Scientist: The target is an immunity protein from the Klebsiella/Raoultella group, possibly one domain of it: MSDIELERFKTMLREESIDDLLTALAYKMPLHRLDPLIIRGRTEHITNSELIESFDRLYKAGILMTGENGQVVKGPKWVEPEFVKTEKYFPHPR

The starting nanobody, numbered sequentially along its chain, is: EVQLVESGGGLVQAGGSLRLSCVASGITSSLYYGAWYRQPPGNERDWVATILGSITDYADSVKGRFTVSRDNAKNTLYLQMNSLEPEDTATYYCWDGQRNIWGQGTLVTVSS

In silico complex, binder last:
């Protein structure tokens, strides 16, 4: 990952809501890697309780759910977050 | 203050089974978010398994052999270890993901 891409990724982690970050990332990244990534990427002292509360909200909303092997998968109401749709941090070179 | 106490370690023959327990003492609502790590002799601490609500995940080396589970009524996290191999020899640590605290560990020795 280039220095520019890394800085954009860090900016995304700082600025986007935890709900949107988990919606975008949790179904494709294992939790043991995602947790320290989210915590380290924020300077506002995100707690593990806030991470847990976000998962609870997203599960209740049907945005995320647990698959057959215990993994996080997209729920029936999953919707791509706006920052992903607009390519805010990782624009295509076209 | 909240403390984590692991138990259930010991000496076991290869192919055997052990069940580790991790009890949260003090004021706690649950071990809703927890994990198991292990530190083989002379090596770094390695991730083994994670549980958050219904979410579970496992290191590739233990998939199909180890199962993490939780009993909320007892504030207890479990690690069921089956088909043990000598390479599973390590001190096993419980981690509370809500509070980011660690237990003191329990030693598992798997002999061939």
């Amino acid at each position: 990952m280039s220095d520019i891409e890394l800085e954009r990724f860090k900016t995304m982690l700082r600025e986007e809501s935890i709900d949107d970050l988990l919606t975008a990332l949790a179904y494709k990244m294992p939790l043991h890697r995602l947790d320290p990534l989210i915590i380290r990427g924020r300077t506002e002292h995100i707690t593990n309780s806030e991470l847990i509360e976000s998962f609870d909200r997203l599960y209740k909303a049907g945005i995320l759910m647990t698959g057959e092997n215990g993994q996080v998968v997209k729920g029936p109401k999953w919707v791509e977050p706006e920052f992903v749709k607009t390519e805010k941090y990782f624009p295509h070179p076209r | 203050e909240v403390q984590l106490v692991e138990s259930g370690g010991g000496l076991v023959q290869a192919g055997g089974s052990l069940r580790l327990s991790c009890v949260a003492s003090g004021i706690t609502s649950s071990l809703y978010y927890g994990a198991w790590y292990r530190q083989p002799p002379g090596n770094e601490r390695d991730w083994v398994a994670t549980i958050l609500g219904s979410i579970t995940d496992y290191a590739d080396s233990v998939k199909g052999r180890f199962t993490v589970s939780r009993d909320n009524a007892k504030n207890t996290l479990y690690l069921q270890m089956n088909s043990l191999e000598p390479e599973d020899t390590a001190t096993y640590y419980c981690w509370d993901g809500q509070r980011n605290i660690w237990g003191q560990g329990t030693l598992v020795t798997v002999s061939s």

Colleague: All structures and binding effects here come from computed models of the complex, not from measurements.

Scientist: Is the binder weaker or stronger with S54K?

Colleague: Weaker, by prediction. S54, in the binder's CDR2, rests against target T66 and hydrogen-bonds to it. Lysine loses that bond and only grazes target T66 and G70. Its amine sits at the end of a long chain, probably too far out to stand in for the serine hydroxyl. The starting sequence remains the working design.

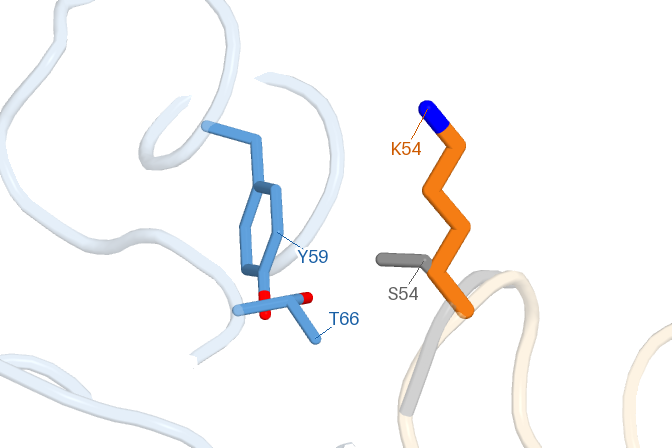
S54K beside target Y59 and T66, with the old side chain in gray, the new one in orange and target residues in blue. These views use one predicted model apiece and draw its polar contacts as dashes; a bond that most other predictions lack is treated as absent in the text.

Scientist: How would you characterise the effect of Y33L on binding?

Colleague: Neutral: predicted binding is about the same. Y33, in CDR1, lies against target L31, D35 and I52 and forms a hydrogen bond with D35. Leucine keeps only the L31 contact, but the nanobody also docks differently, so this does not show that leucine can do the tyrosine's job in the original arrangement. Y33 stays.

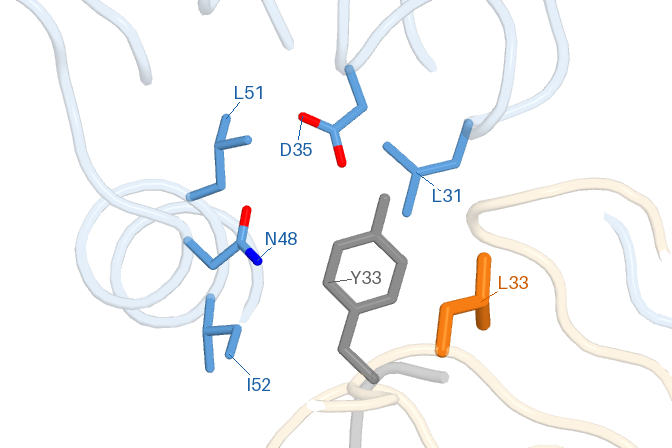
Y33L among target L31, D35, N48, L51 and I52.

Scientist: Give me a call on T50Y: keep, cut, or indifferent?

Colleague: Cut; modelled binding worsens sharply. The binder's framework residue T50 touches L31 on a target helix. With tyrosine there, the nanobody cannot be placed reliably on the target. A likely reading is that a space suited to a compact threonine cannot take an aromatic ring.

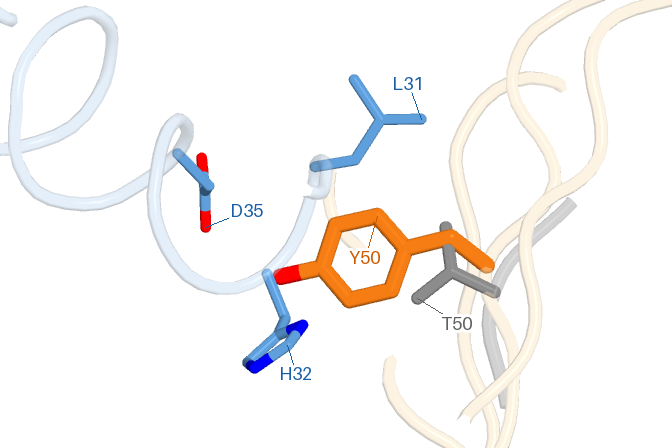
T50Y with target L31, H32 and D35.

Scientist: Might the S54N mutant be expected to bind more poorly?

Colleague: Yes, poorer binding is expected. Serine has a defined hydrogen bond to target T66, whereas this mutant gives no trustworthy docking. Asparagine can also form hydrogen bonds, so polarity alone seems insufficient; its larger amide may not suit the geometry. The working design keeps serine.

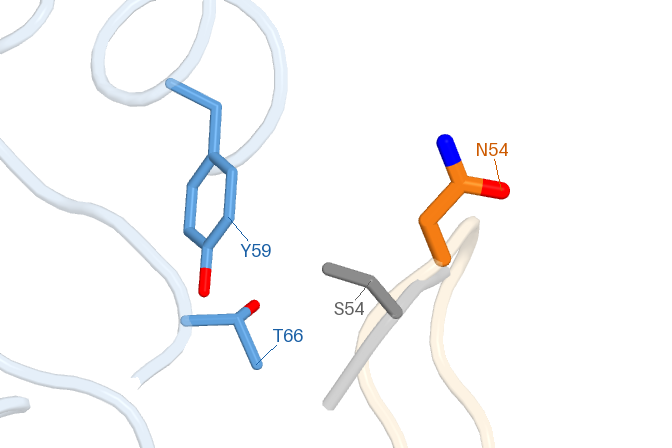
S54N near target Y59 and T66.

Scientist: How does Y33I compare with the working design in affinity?

Colleague: It is predicted to fall far short, and is dropped. Tyrosine spans target L31, D35 and I52, while isoleucine leaves the binding mode uncertain. It has neither the ring nor the hydroxyl, but the same is true of leucine, which is tolerated. Branching close to the backbone might keep isoleucine from the alternative fit that leucine finds.

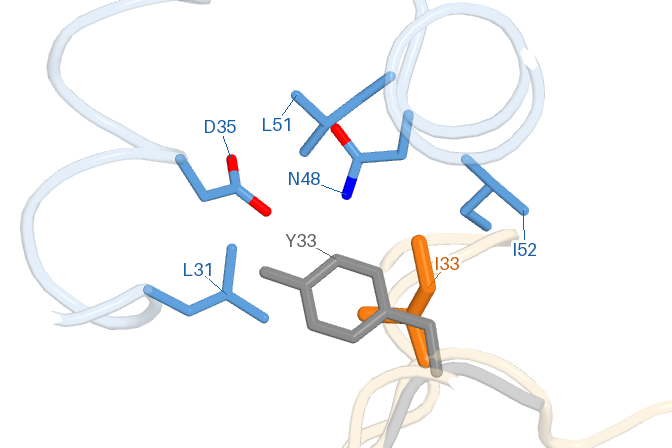
Y33I laid onto the working design's pose, with target L31, D35, N48, L51 and I52.

Scientist: Weaker or stronger with Y33F?

Colleague: Much weaker in the prediction, so tyrosine stays. Phenylalanine keeps the ring and removes only the hydroxyl, yet no dependable complex emerges. That suggests the hydrogen bond to target D35 helps hold the original arrangement. A carboxylate is a good partner for a hydroxyl and a poor neighbour for a purely hydrophobic group.

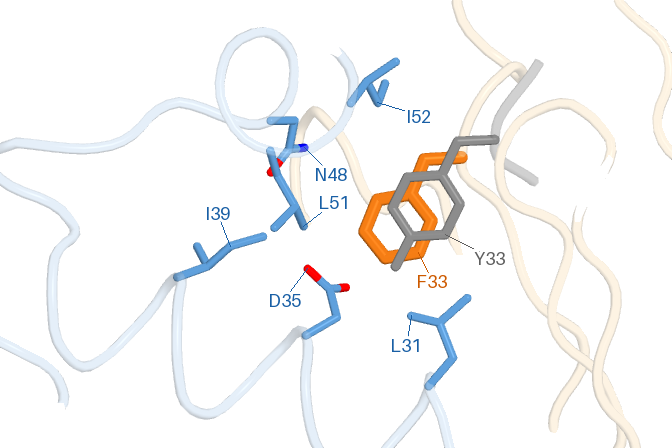
Y33F among target L31, D35, I39, N48, L51 and I52.

Scientist: Characterise the effect of L52M.

Colleague: Favourable: predicted binding improves greatly. In the binder's CDR2, leucine at 52 sits against target L31 and F55, and methionine touches the same residues, so the contacts alone do not explain the gain. Its longer, unbranched, flexible side chain may settle more closely onto this hydrophobic patch. L52M enters the working design.

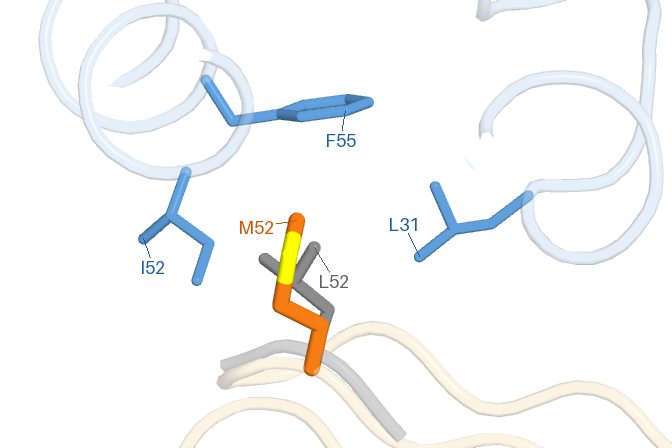
L52M with target L31, I52 and F55.

Scientist: With M52 in place, what is the call on Y33I: keep, cut, or indifferent?

Colleague: Cut; computed binding is again far worse. The binder's Y33 still meets target L31 and I52 and bonds to D35, and isoleucine again leaves no convincing placement. Whatever methionine contributes, it does not make up for this replacement.

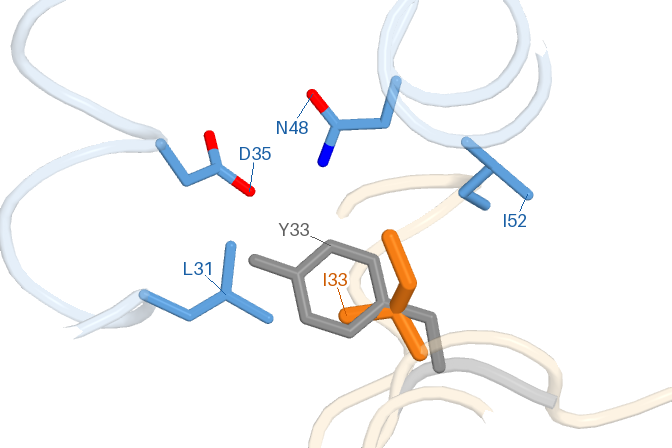
Y33I superimposed on the pose of the M52 working design, with target L31, D35, N48 and I52.

Scientist: Would you expect S54R to bind more poorly?

Colleague: Yes, much poorer binding is expected. Serine's close contact and hydrogen bond with target T66 give way to an arginine that merely brushes T66 and G70. As with lysine, a long, positively charged side chain seems unable to reproduce a short-range bond. The replacement is not kept.

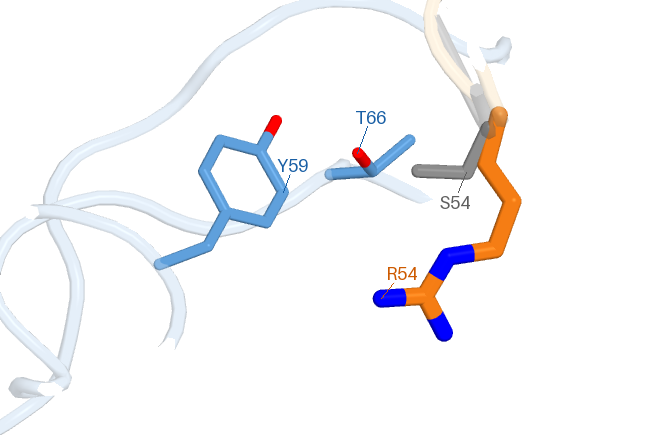
S54R beside target Y59 and T66.

Scientist: How does the affinity of S54M compare with that of the working design?

Colleague: It falls well short in the models and is set aside. Methionine stays in contact with target T66 but lacks serine's hydrogen bond. Elsewhere, a hydrogen bond that the working design makes between binder Q98 and target S49 also disappears. Since methionine is uncharged, charge is unlikely to be the whole problem at position 54.

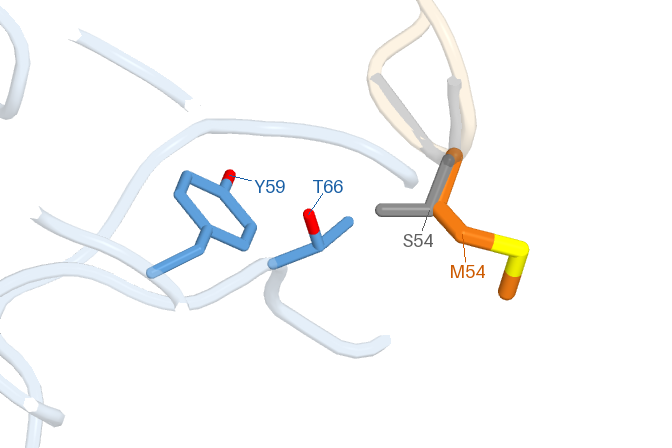
S54M with target Y59 and T66.

Scientist: Is the binder with Y32F weaker or stronger?

Colleague: Weaker, as predicted. The binder's Y32, in CDR1, leans on target I52, and phenylalanine does too. The visible difference is elsewhere: binder Q98 loses its bond to target S49. The tyrosine hydroxyl may help organise the neighbouring loops, although no direct bond from it to the target appears. Y32 is retained.

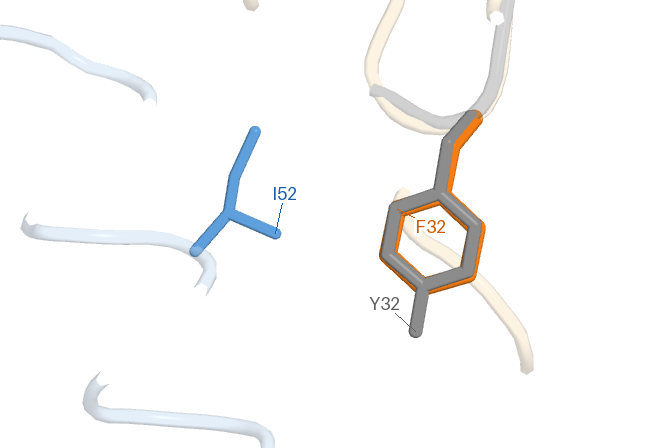
Y32F next to target I52.

Scientist: What is the effect of M52V on binding?

Colleague: Unfavourable: modelled binding suffers badly. Methionine bridges target L31 and F55, whereas valine loses L31 and touches target F55 and Y59, with the nanobody in a different orientation. Valine, leucine and methionine are all hydrophobic, and their order suggests that reach matters here, with valine too short to cover the patch. M52 stays.

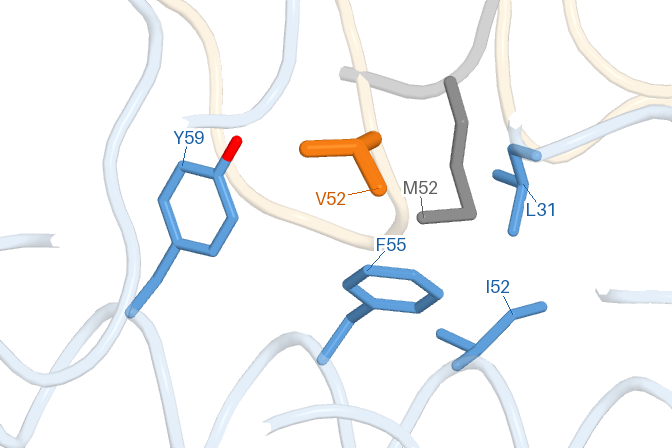
M52V among target L31, I52, F55 and Y59.

Scientist: Keep, cut, or indifferent on T56L?

Colleague: Indifferent; predicted binding is flat. T56, in CDR2, makes a main-chain hydrogen bond with the main chain of target G70. Leucine preserves it and adds contact with G70, to no evident benefit. That fits an interaction carried by the backbone, with little dependence on the side chain. The working design keeps threonine.

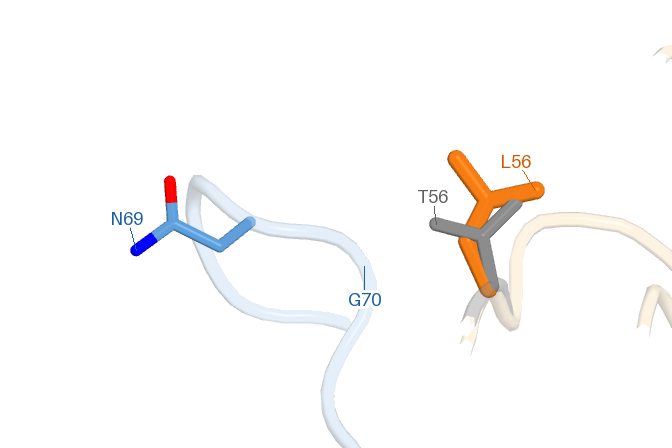
T56L beside target N69 and G70.

Scientist: Might G97N bind the target more poorly?

Colleague: Yes, far poorer binding is expected. G97, in CDR3, uses its backbone to hydrogen-bond with target N48, and with asparagine the models give no reliable binding mode. Glycine allows close approach and backbone angles that most residues find costly, and either could matter here. It stays in place.

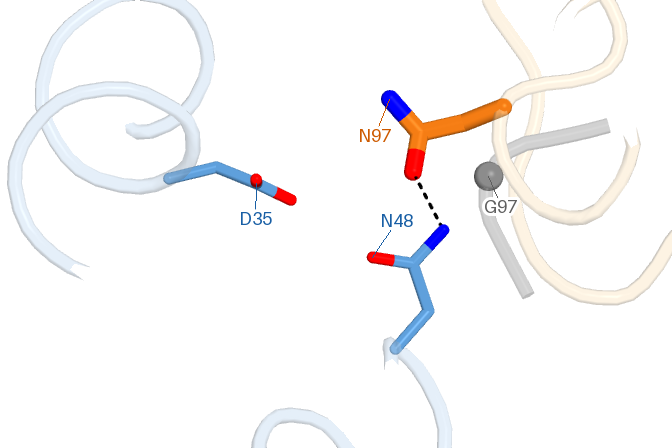
G97N with target D35 and N48.

Scientist: How does S54A measure up to the working design?

Colleague: Its predicted affinity falls short. Alanine still touches target T66 but cannot make serine's hydrogen bond, and the bond from binder Q98 to target S49 goes too. Because alanine adds no bulk, this is the clearest sign that the hydroxyl itself contributes. The heavier losses with arginine and methionine on the same background suggest a further cost for size. S54 remains.

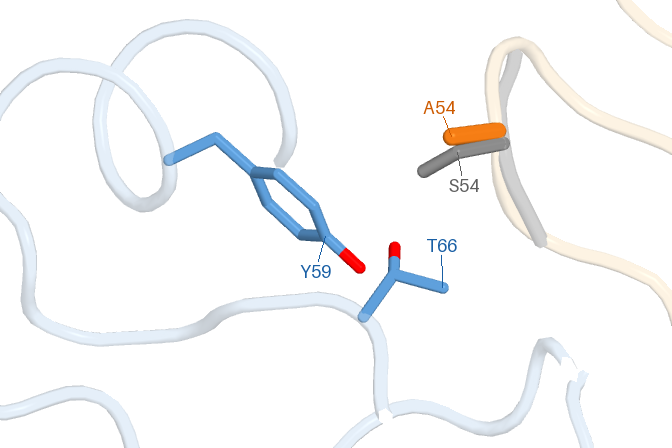
S54A near target Y59 and T66.

Scientist: Weaker or stronger with D57Q?

Colleague: Stronger, by prediction. D57, in CDR2, hardly reaches target P30. Glutamine lies against target P30 and L31 and hydrogen-bonds to the L31 backbone. It is longer than aspartate, uncharged and able to donate a hydrogen bond, which plausibly suits this largely nonpolar spot with an accessible backbone.

Other contacts shift as well. Binder I55 picks up target L31, binder Y33 lets go of it, and binder Q98 loses its bond to target S49, so losing that bond need not mean a worse design. D57Q joins L52M in the working design.

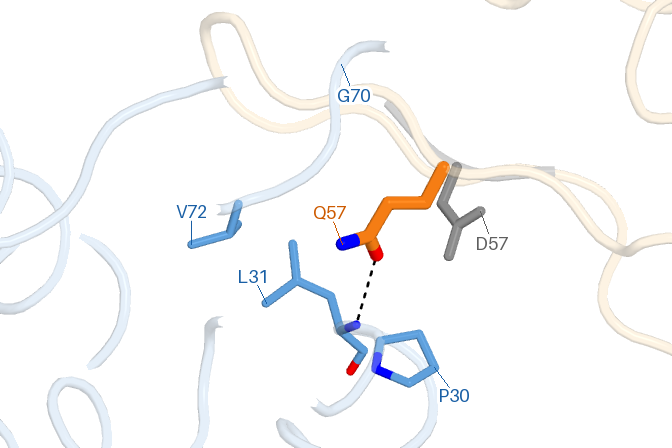
D57Q with target P30, L31, G70 and V72.

Scientist: Characterise the effect of N100T.

Colleague: Favourable: computed binding improves. N100, in CDR3, has no consistent contact with the target, and threonine only skims target N48. So slight a contact does not explain the gain; an effect on the loop's shape is possible but remains a guess. N100T is carried forward.

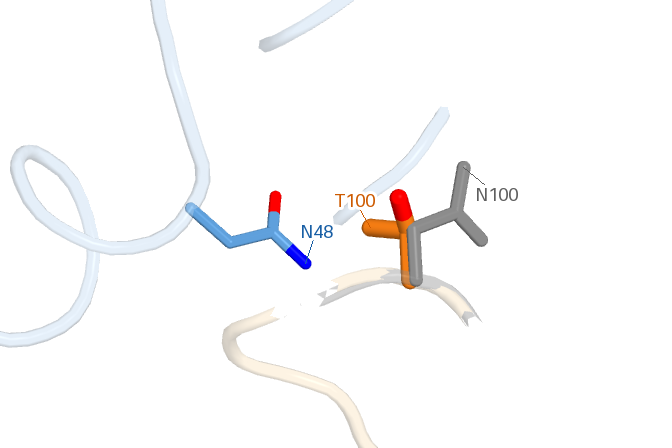
N100T beside target N48.

Scientist: Which design comes out best overall?

Colleague: The nanobody with L52M+D57Q+N100T. It is predicted to bind far better than the starting design, and its interface is modelled with confidence. Its sequence is: EVQLVESGGGLVQAGGSLRLSCVASGITSSLYYGAWYRQPPGNERDWVATIMGSITQYADSVKGRFTVSRDNAKNTLYLQMNSLEPEDTATYYCWDGQRTIWGQGTLVTVSS

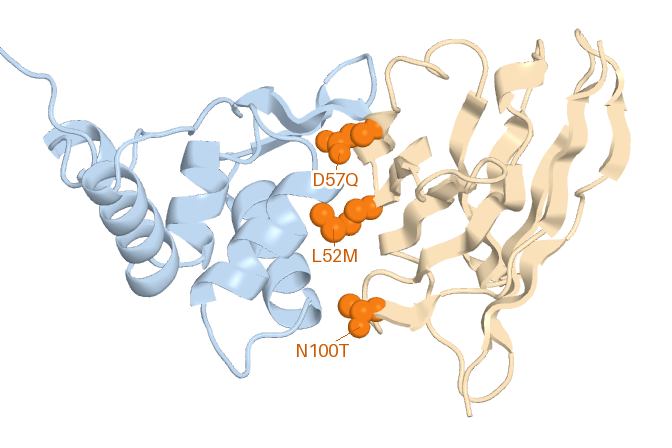
The whole final complex, with the target in pale blue, the binder in pale orange and the side chains of L52M+D57Q+N100T as orange spheres.

Scientist: What does this target want from a binder?

Colleague: The predictions favour hydrophobic cover over target L31 and F55, surrounded by closely fitted hydrogen bonds. At binder position 52, flexible methionine does best of the residues tried. Binder I55 extends that cover to target Y59 and V72, and framework W47 meets target H32, though neither is varied here. Compact T50 fits beside target L31.

For the polar contacts, they favour binder Y33 with its hydroxyl on target D35, small S54 bonded to target T66, and neutral Q57 reaching the backbone of target L31. Binder positions 56 and 97 bond through their backbones to target G70 and N48 respectively; 56 accepts leucine, while 97 is best left as glycine. Binder Y32 and Q98 rest on target I52, with Q98 also bonding to S49 in the final model. Threonine is preferred to asparagine at binder position 100, for reasons that remain unclear.

In the binder, the predictions argue against a bulky ring at 50, a short branched side chain at 52, and either enlarging S54 or removing its hydroxyl. They also disfavour phenylalanine at 32 or 33 and isoleucine at 33, where leucine only breaks even and comes with a different docking.